Target, a YigZ family protein from Lactobacillaceae: MEKPFLLLAKSAQAQQTIKKSIFIAYVSPATSKMAALKFIEAIKQLHPKARHHCYAFLIGEQDQIQRESDNGEPAGTAGVPILEVLKMEQLHNVVAVVVRYFGGIKLGTGGLIRAYNSTTSLAITAAGICQRVKVSQFKLLIDYRQLAILQHFLAQQQIKINQITYKENITLSFSAPVSQAKQLKKAIINLLNARLTLTISDDGFEKIPYQSEK

Starting nanobody binder, numbered sequentially rather than by an antibody scheme: EVQLVESGGGLVQPGGSLTLSCAASGFSIRTKIMAWYRQAPGKKRELVAGILGNVFTNYMDSVKGRFTISRDNAKNSVYLQMNSLRAEDTAVYYCATNLNPKAFVFDDASSYDLWGQGTLVTVSS

Predicted structure:
């Protein structure tokens, strides 16, 4: 029931040509307004002769910092279409900049809206989308005889082991979604007949692959 | 005609410093995203540092605070200042860019279409 918190996986660039005009989109994760503004400035420095460096960004846990700019394009033809794509993709902590080089053929208002929209989408596709999930950190102290059965169980759950330390006993750690922590705790205690030391903490967030309906 | 040429590699003791240079010819770096990659024996090429314009830089975690990427558009060159060098920094270092991007992922080696020949950095006692 909880909506995923989606992020760009990487920073990326994509471009396309529409009626001889070149549209170049740049997208990046950004966790602060300052980071977004620095990214926008960098793109302006890469394209000093372009007349339009149109952009949008969404910053914060509830997108409380939002901005868009047409940067000299007709009102509502660039910044709003870019921002709309970011919102439709449900992205957070993201900045997008689109630069246009006019190719001699006017696109009209509708054409510009579609071009800024679709070029932004191309860059997002190139960057990929991941989801941020809240995780619990599991730390187990177990007997050497218990290692194989635990490793097998964790593999069946598609859980990657973060670290194994071999001493008098084995220390093993892994991360799992907070939503699964109680179930995993019960299953592991049952699997090892309660013969273990287990510590669980809520340490923060991890990024995992996101499957889009596209 | 169009090329990137790295220089400045060599042998250095742990804790030492080196400056790598990358000279571009046949095109201007002014409007390009420039990156340094490295490849240690038996490993994949990995991004070390990237630079967009003069203000936006990206570094791999293990080199943050030790390495600095910079560009000099007048000399058509990119630099990598490497300080506090460690044995794990031993690798061949490559300068890279993308001249003809249709789509480009900054920290994906397959997105870069122009590479230098590389310069060897060895950090050894």
């Amino acid at each position: 029931m909880e909506k995923p918190f989606l992020l760009l996986a990487k920073s990326a660039q994509a471009q396309q040509t529409i009626k001889k005009s070149i549209f170049i989109a740049y997208v990046s994760p950004a966790t602060s307004k300052m980071a977004a503004l620095k990214f926008i400035e960098a793109i302006k420095q890469l394209h000093p002769k372009a007349r339009h460096h149109c952009y949008a960004f969404l910053i914060g846990e509830q997108d409380q910092i939002q901005r868009e700019s047409d940067n000299g394009e007709p009102a509502g033809t660039a910044g709003v279409p870019i921002l709309e794509v970011l919102k439709m993709e449900q992205l957070h902590n993201v900045v997008a900049v689109v630069v246009r080089y006019f190719g001699g053929i006017k696109l009209g208002t509708g054409g510009l809206i579609r071009a800024y929209n679709s070029t932004t989408s191309l860059a997002i596709t190139a960057a990929g989308i991941c989801q941020r999930v809240k995780v619990s950190q599991f730390k187990l102290l177990i007997d050497y005889r218990q290692l194989a059965i635990l490793q097998h169980f964790l593999a069946q759950q598609q859980i990657k082991i973060n670290q194994i330390t071999y001493k008098e006993n084995i220390t093993l750690s892994f991360s799992a979604p907070v939503s699964q922590a109680k179930q995993l705790k019960k299953a592991i205690i049952n699997l090892l007949n309660a013969r273990l030391t287990l510590t669980i903490s809520d340490d923060g967030f991890e990024k995992i692959p996101y499957q889009s309906e596209k | 005609e169009v090329q990137l040429v790295e220089s400045g590699g060599g042998l250095v003791q742990p804790g030492g410093s080196l400056t790598l240079s990358c000279a571009a010819s046949g095109f201007s770096i002014r409007t390009k995203i420039m990156a340094w990659y490295r490849q240690a024996p038996g490993k994949k090429r990995e991004l070390v540092a990237g630079i967009l314009g003069n203000v936006f830089t990206n570094y791999m975690d293990s080199v943050k605070g030790r390495f600095t990427i910079s560009r000099d558009n007048a000399k058509n060159s990119v630099y990598l200042q490497m300080n506090s060098l460690r044995a794990e920094d031993t690798a061949v270092y490559y300068c890279a860019t993308n001249l003809n991007p249709k789509a480009f992922v900054f920290d994906d080696a397959s997105s870069y279409d122009l590479w230098g020949q590389g310069t060897l950095v060895t950090v050894s006692s």

All structures and effects on binding described here came from computational prediction, not from laboratory measurement.

## Step 1: L52I

L52, in the binder's CDR2, rested against F39 on a target helix. Compared with the starting design, L52I produced tighter predicted binding, and the variant became the parent, the design on which further mutations were made. I52 kept target F39 and added A42 and L46, while binder F106 lost its contact with target Q13. Branching closer to the backbone probably fitted this hydrophobic helix face better.

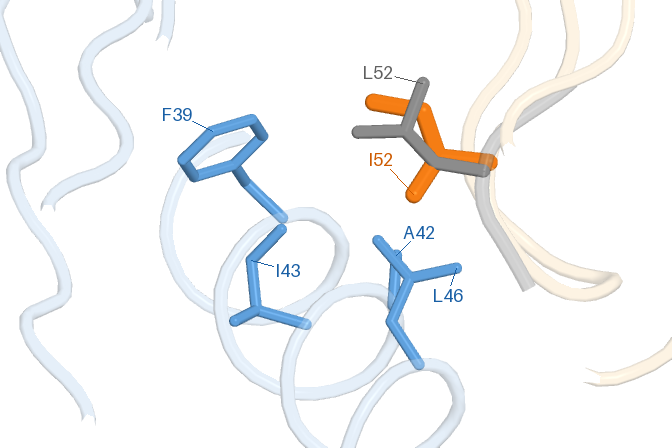
L52I beside target F39, A42, I43 and L46, with the old side chain gray, the new one orange and target residues blue. Only one of the repeated predictions is pictured each time, with dashes for its possible hydrogen bonds; some don't hold up in repeat predictions, and the text doesn't count them.

## Step 2: F104Y

F104, in the binder's CDR3, lay against target Q13 and shared a backbone hydrogen bond with it. F104Y yielded a binder predicted to be looser, so the parent was kept. Y104 preserved these interactions, but binder I52 lost touch with target L46. The local contacts did not explain why an added hydroxyl was unfavorable.

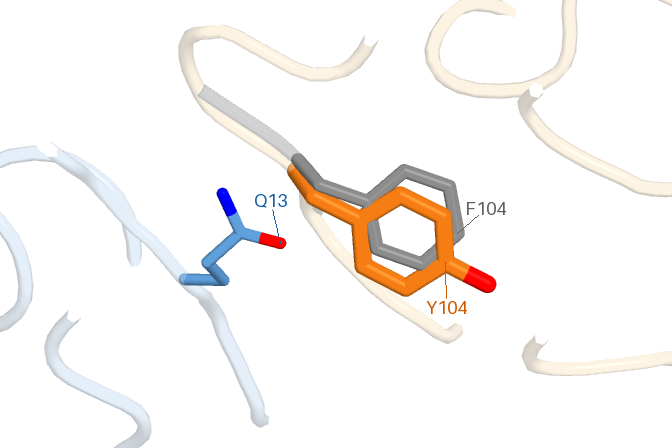
F104Y beside target Q13.

## Step 3: G53N

Binder G53, in CDR2, only grazed target Q45. Predicted affinity after G53N stood below that of the parent, and the mutation was dropped. N53 met target A42 and hydrogen-bonded to Q45, and binder I52, F56 and F106 gained contacts. However, binder N54 lost its backbone hydrogen bond to target Q45, and binder I33 and V55 parted from target L46 and E41, respectively. Making room for a side chain apparently cost more than the new contacts returned.

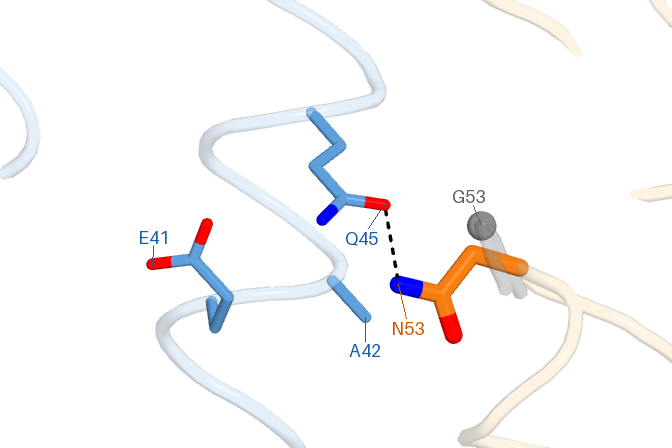
G53N with target E41, A42 and Q45.

## Step 4: T31S

T31, in the binder's CDR1, touched target L46 and P48, where the helix gives way to a loop. T31S was a probable wash in the prediction and was not carried forward. S31 merely brushed target L46. Binder I33 gained target Y26, while binder D107 lost a salt bridge to target K10. The threonine methyl seemed to contribute little on balance.

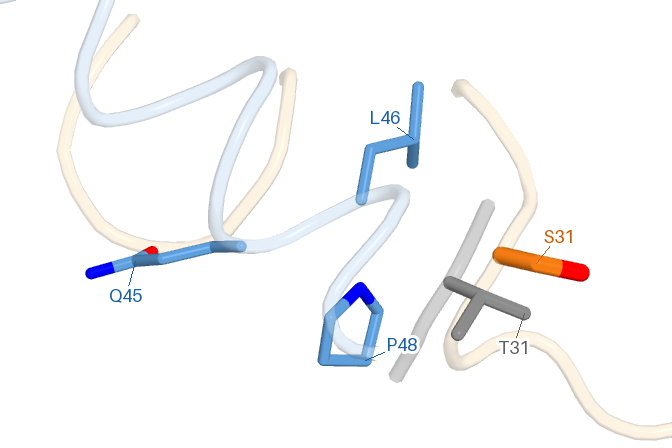
T31S near target Q45, L46 and P48.

## Step 5: F106Q

Binder F106, in CDR3, lay over target S11 and A12, its backbone hydrogen-bonded to that of S11. F106Q seemed to diminish predicted affinity sharply, and the parent stayed. The variant could not be placed reliably on the target. A flexible, polar amide was presumably a poor substitute for the broad hydrophobic ring.

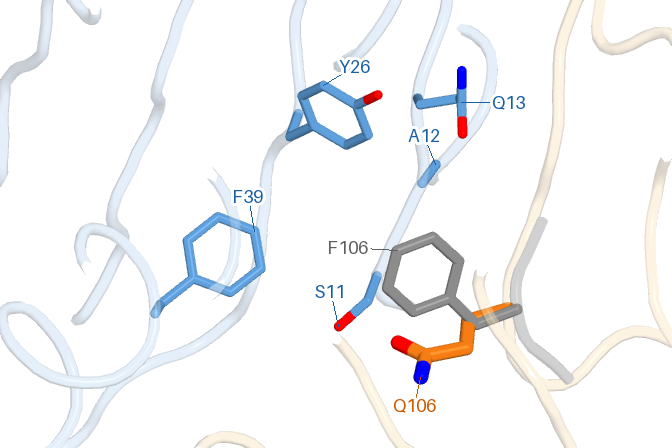
F106Q with target S11, A12, Q13, Y26 and F39.

## Step 6: G53L

The parent's G53 sat just within reach of target Q45. Compared with the parent, G53L produced far looser predicted binding and was discarded. No trustworthy model of the complex emerged. Glycine lets a backbone approach a surface closely, and there was probably no room for leucine against the helix.

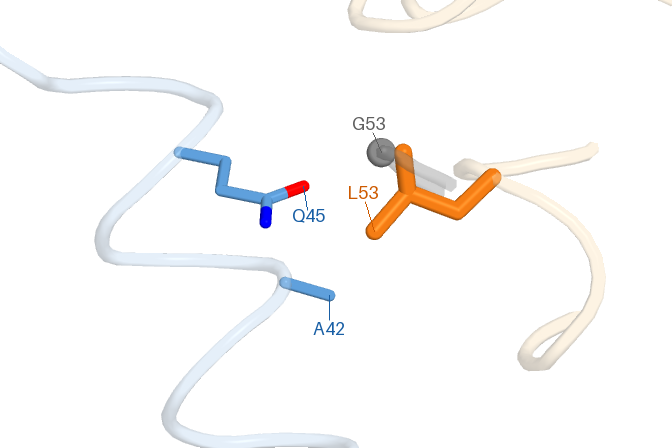
G53L beside target A42 and Q45.

## Step 7: V105Y

Binder V105, in CDR3, contacted K10 in a target loop and A126 in a target helix. V105Y yielded a much looser binder in the prediction, leaving the parent in place. Its binding geometry was too uncertain to read contacts from. A space that suited compact valine may have been too small for a phenol ring.

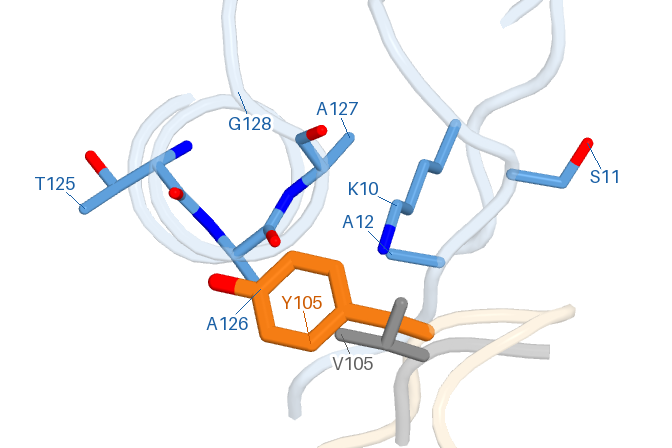
V105Y laid onto the parent's pose, near target K10, S11, A12 and A126.

## Step 8: G53K

Binder G53 had only marginal contact with target Q45. Computed affinity after G53K stood far below that of the parent, which was retained. The prediction did not settle on a bound arrangement. Charged lysine fared like hydrophobic leucine, suggesting that bulk or the loss of glycine's backbone freedom mattered more than polarity.

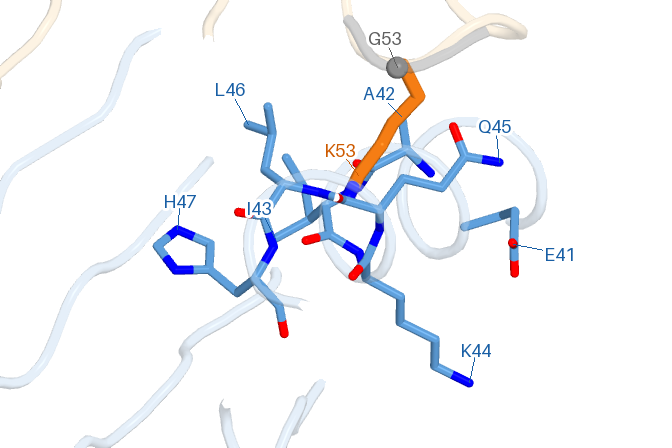
G53K laid onto the parent's pose, alongside target residues E41 to H47.

## Step 9: K102Q

K102, in the binder's CDR3, formed a backbone-to-backbone hydrogen bond with Q15 on a target strand. K102Q was a probable improvement in predicted binding, and this variant became the parent. Q102 kept the same bond, so the contacts did not account for the gain. Removing a positive charge near the interface may have helped.

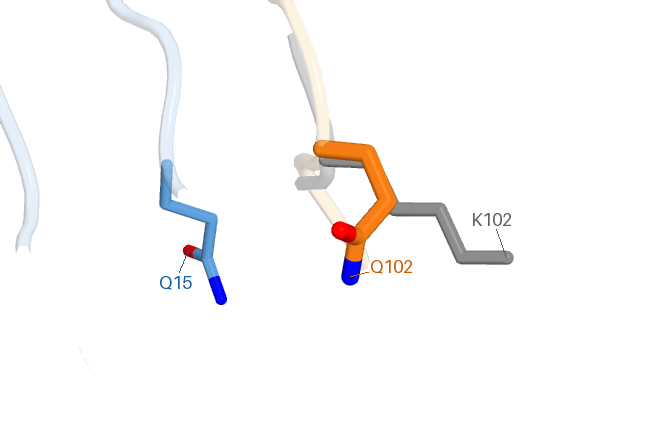
K102Q beside target Q15.

## Step 10: V55Y

Binder V55, in CDR2, sat against E41 and A42 on the target helix. V55Y seemed to diminish modelled affinity and was not kept. Y55 left those residues and only skimmed target Q45, although binder F56 picked up target A42. The ring may have been unable to occupy valine's place.

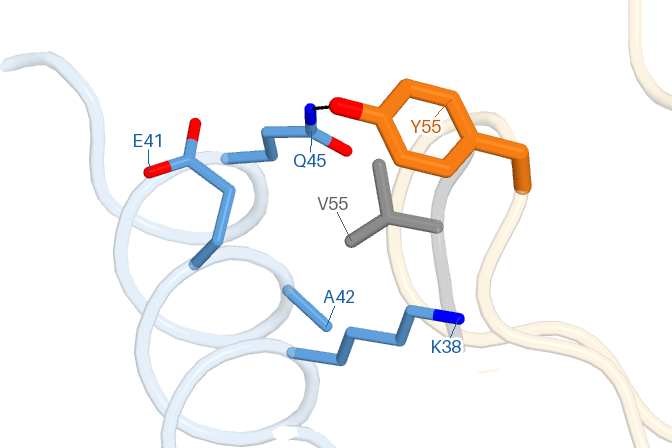
V55Y with target K38, E41, A42 and Q45.

## Step 11: G53H

In the current parent, G53 lightly touched target A42, Q45 and L46. Compared with that parent, G53H produced much looser computed binding and was set aside. Its position on the target could not be assigned with confidence. An imidazole ring probably crowded the close approach of CDR2 to the helix.

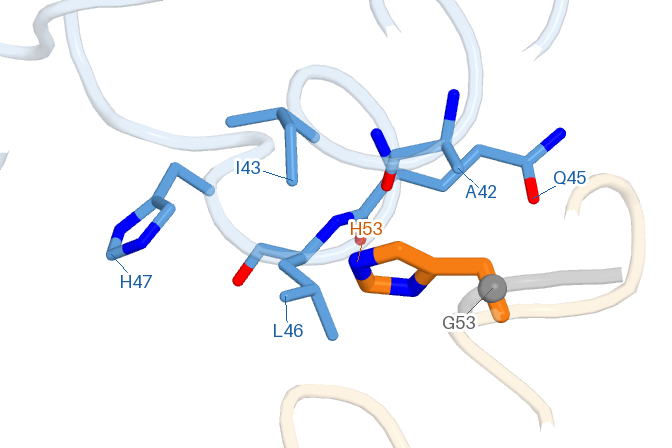
G53H laid onto the parent's pose, near target A42, I43, Q45, L46 and H47.

## Step 12: V55H

The parent's V55 leaned on target E41 and A42. V55H yielded a binder predicted to be equivalent to the parent, so valine stayed. H55 only grazed target Q45, while binder N54 and F56 gained contact with target Q45 and A42, respectively. These neighbors may have compensated, although tyrosine had made similar contacts and fared worse.

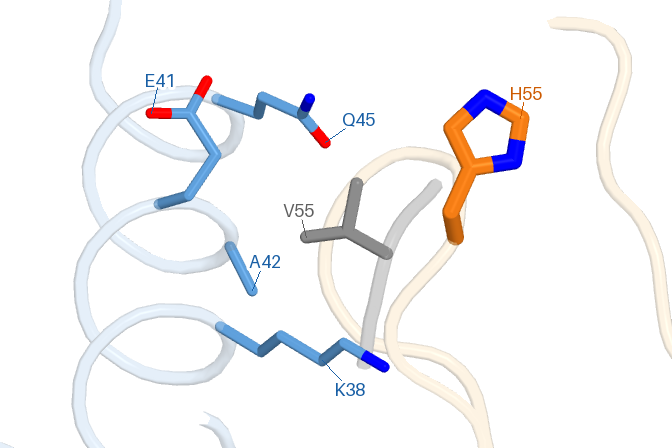
V55H with target K38, E41, A42 and Q45.

## Step 13: F106V

In this parent, F106 spanned target S11, A12 and Q13. Predicted affinity after F106V stood far below the parent's, and phenylalanine was retained. V106 kept the backbone hydrogen bond and packing with target S11 but no longer reached A12 or Q13. Hydrophobic character alone appeared insufficient without the ring's reach.

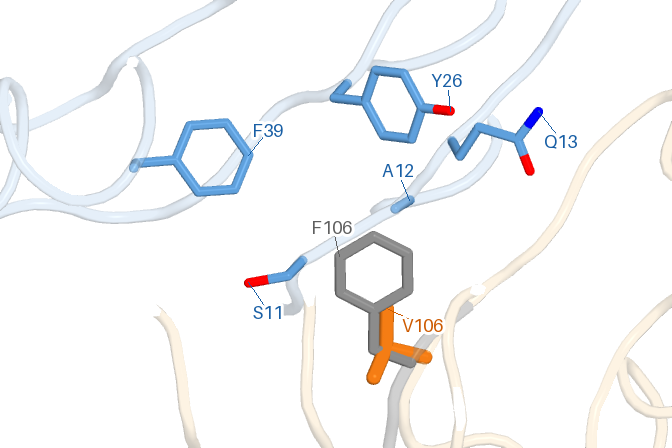
F106V with target S11, A12, Q13, Y26 and F39.

## Step 14: V55L

Binder V55 covered target E41 and A42. V55L was predicted to be a large impairment and was dropped. L55 held on to target E41 but lost A42. Leucine's longer shape may have fitted poorly, but histidine had also lost A42 with no net penalty, so that contact alone did not explain the result.

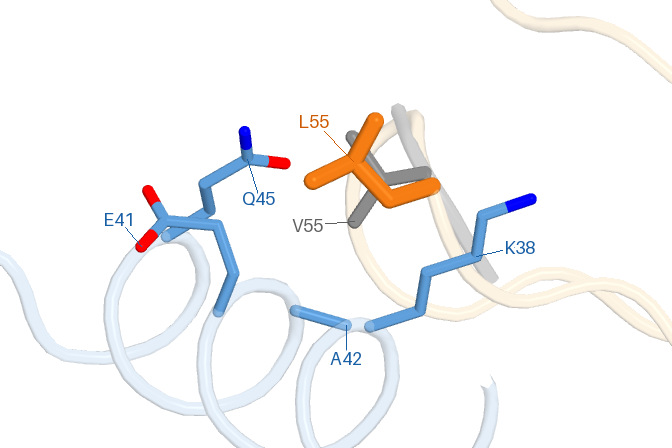
V55L with target K38, E41, A42 and Q45.

## Step 15: A103I

A103, in the binder's CDR3, made only glancing contact with target Q13 and A14. A103I seemed to enhance predicted affinity, and the variant became the parent. I103 settled against target A14. The larger side chain probably buried surface that alanine left open, and its β-branching may have favored an extended backbone alongside the target strand.

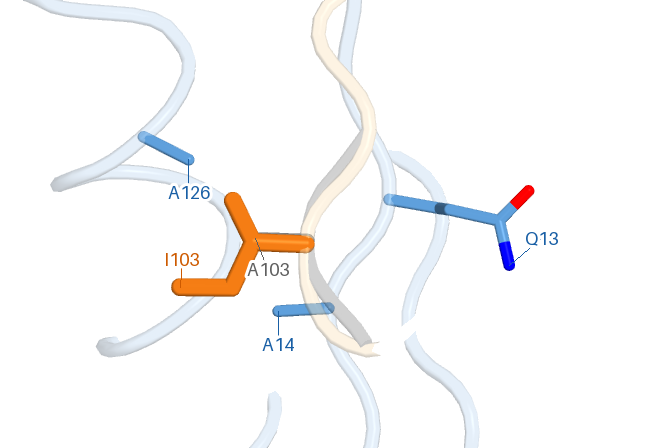
A103I near target Q13, A14 and A126.

## Step 16: F106I

Binder F106 still lay across target S11, A12 and Q13. Compared with the parent, F106I produced looser predicted binding and was not adopted. Like valine, I106 retained only the packing and backbone hydrogen bond with target S11. Its extra carbon may have softened the loss, though the two mutations were made in different parents.

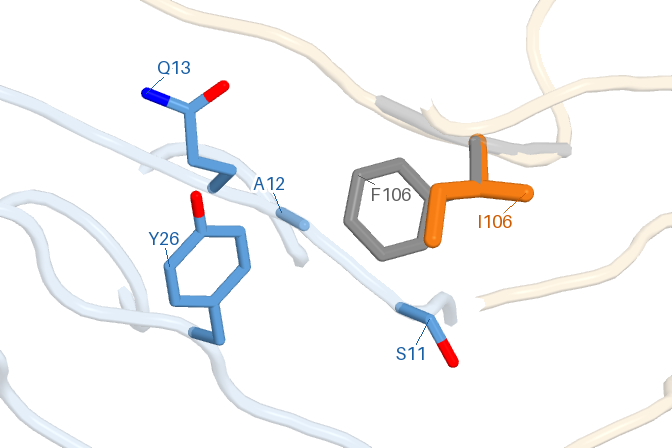
F106I with target S11, A12, Q13 and Y26.

## Step 17: F104S

Binder F104 rested on target Q13 and paired with its backbone. F104S yielded a binder expected to be looser, and the parent stood. S104 maintained these interactions, but binder I52 lost target F39 and binder V55 lost target Q45. Tyrosine had also disturbed a CDR2 contact, so phenylalanine may have helped position that loop indirectly.

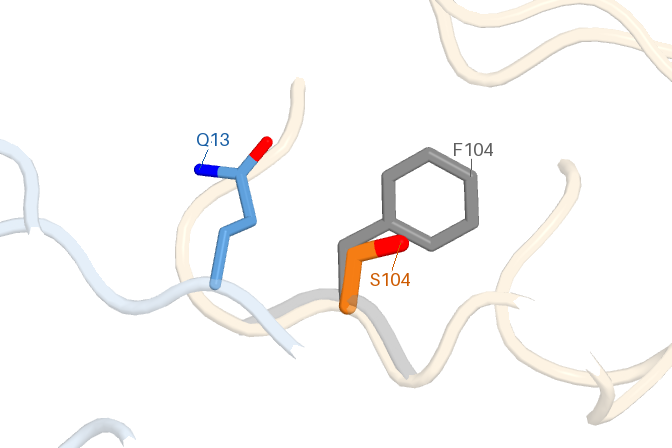
F104S beside target Q13.

## Step 18: I33V

I33, in the binder's CDR1, touched target L46. Modelled affinity after I33V stood level with that of the parent, which was kept. V33 only brushed target Q13 and L46, and binder Q102 lost its packing against target Q15. These contacts apparently added little.

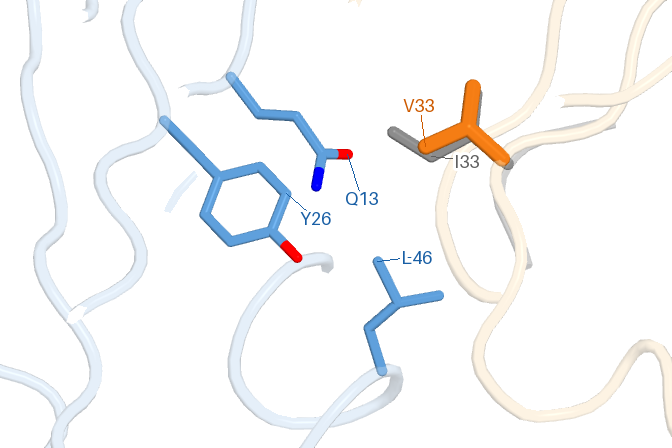
I33V near target Q13, Y26 and L46.

## The final design and the target's preferences

The best design carried L52I, K102Q and A103I. It was predicted to bind far better than the start, with a confidently modelled interface.

Final sequence: EVQLVESGGGLVQPGGSLTLSCAASGFSIRTKIMAWYRQAPGKKRELVAGIIGNVFTNYMDSVKGRFTISRDNAKNSVYLQMNSLRAEDTAVYYCATNLNPQIFVFDDASSYDLWGQGTLVTVSS

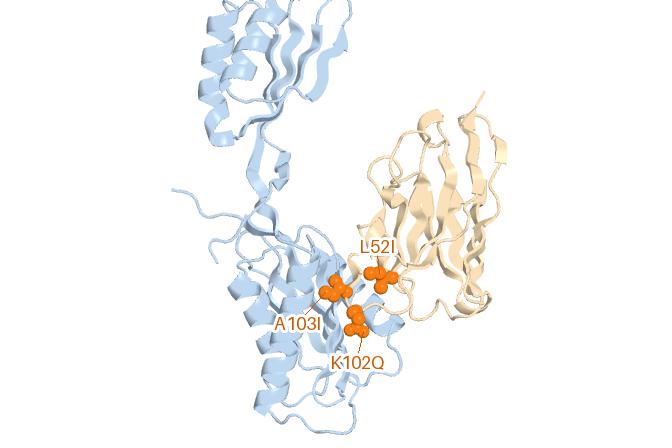
The final complex, with the target pale blue, the binder pale orange and the side chains of binder I52, Q102 and I103 as orange spheres.

The predictions favored a binder that engaged two target surfaces. Along the target strand and the loop leading into it, binder residues 102, 104 and 106 formed backbone hydrogen bonds with target Q15, Q13 and S11, respectively. Side chains mattered even when those bonds survived. The preferred CDR3 had glutamine over lysine at 102, isoleucine over alanine at 103, compact valine at 105, and phenylalanine at both 104 and 106.

On the target helix, the predictions favored close hydrophobic packing by CDR2. Binder I52 covered target F39, A42 and L46, with glycine beside it at 53 and valine at 55, where only histidine did as well. Binder N54 and F56, never varied, supplied a hydrogen bond to target Q45 and packing against target K38 and F39. In CDR1, slightly smaller residues at 31 or 33 made little difference.

The binder changes to avoid, by these predictions, were a side chain at 53, leucine or tyrosine at 55, tyrosine or serine at 104, a ring as bulky as tyrosine at 105, and loss of the aromatic ring at 106.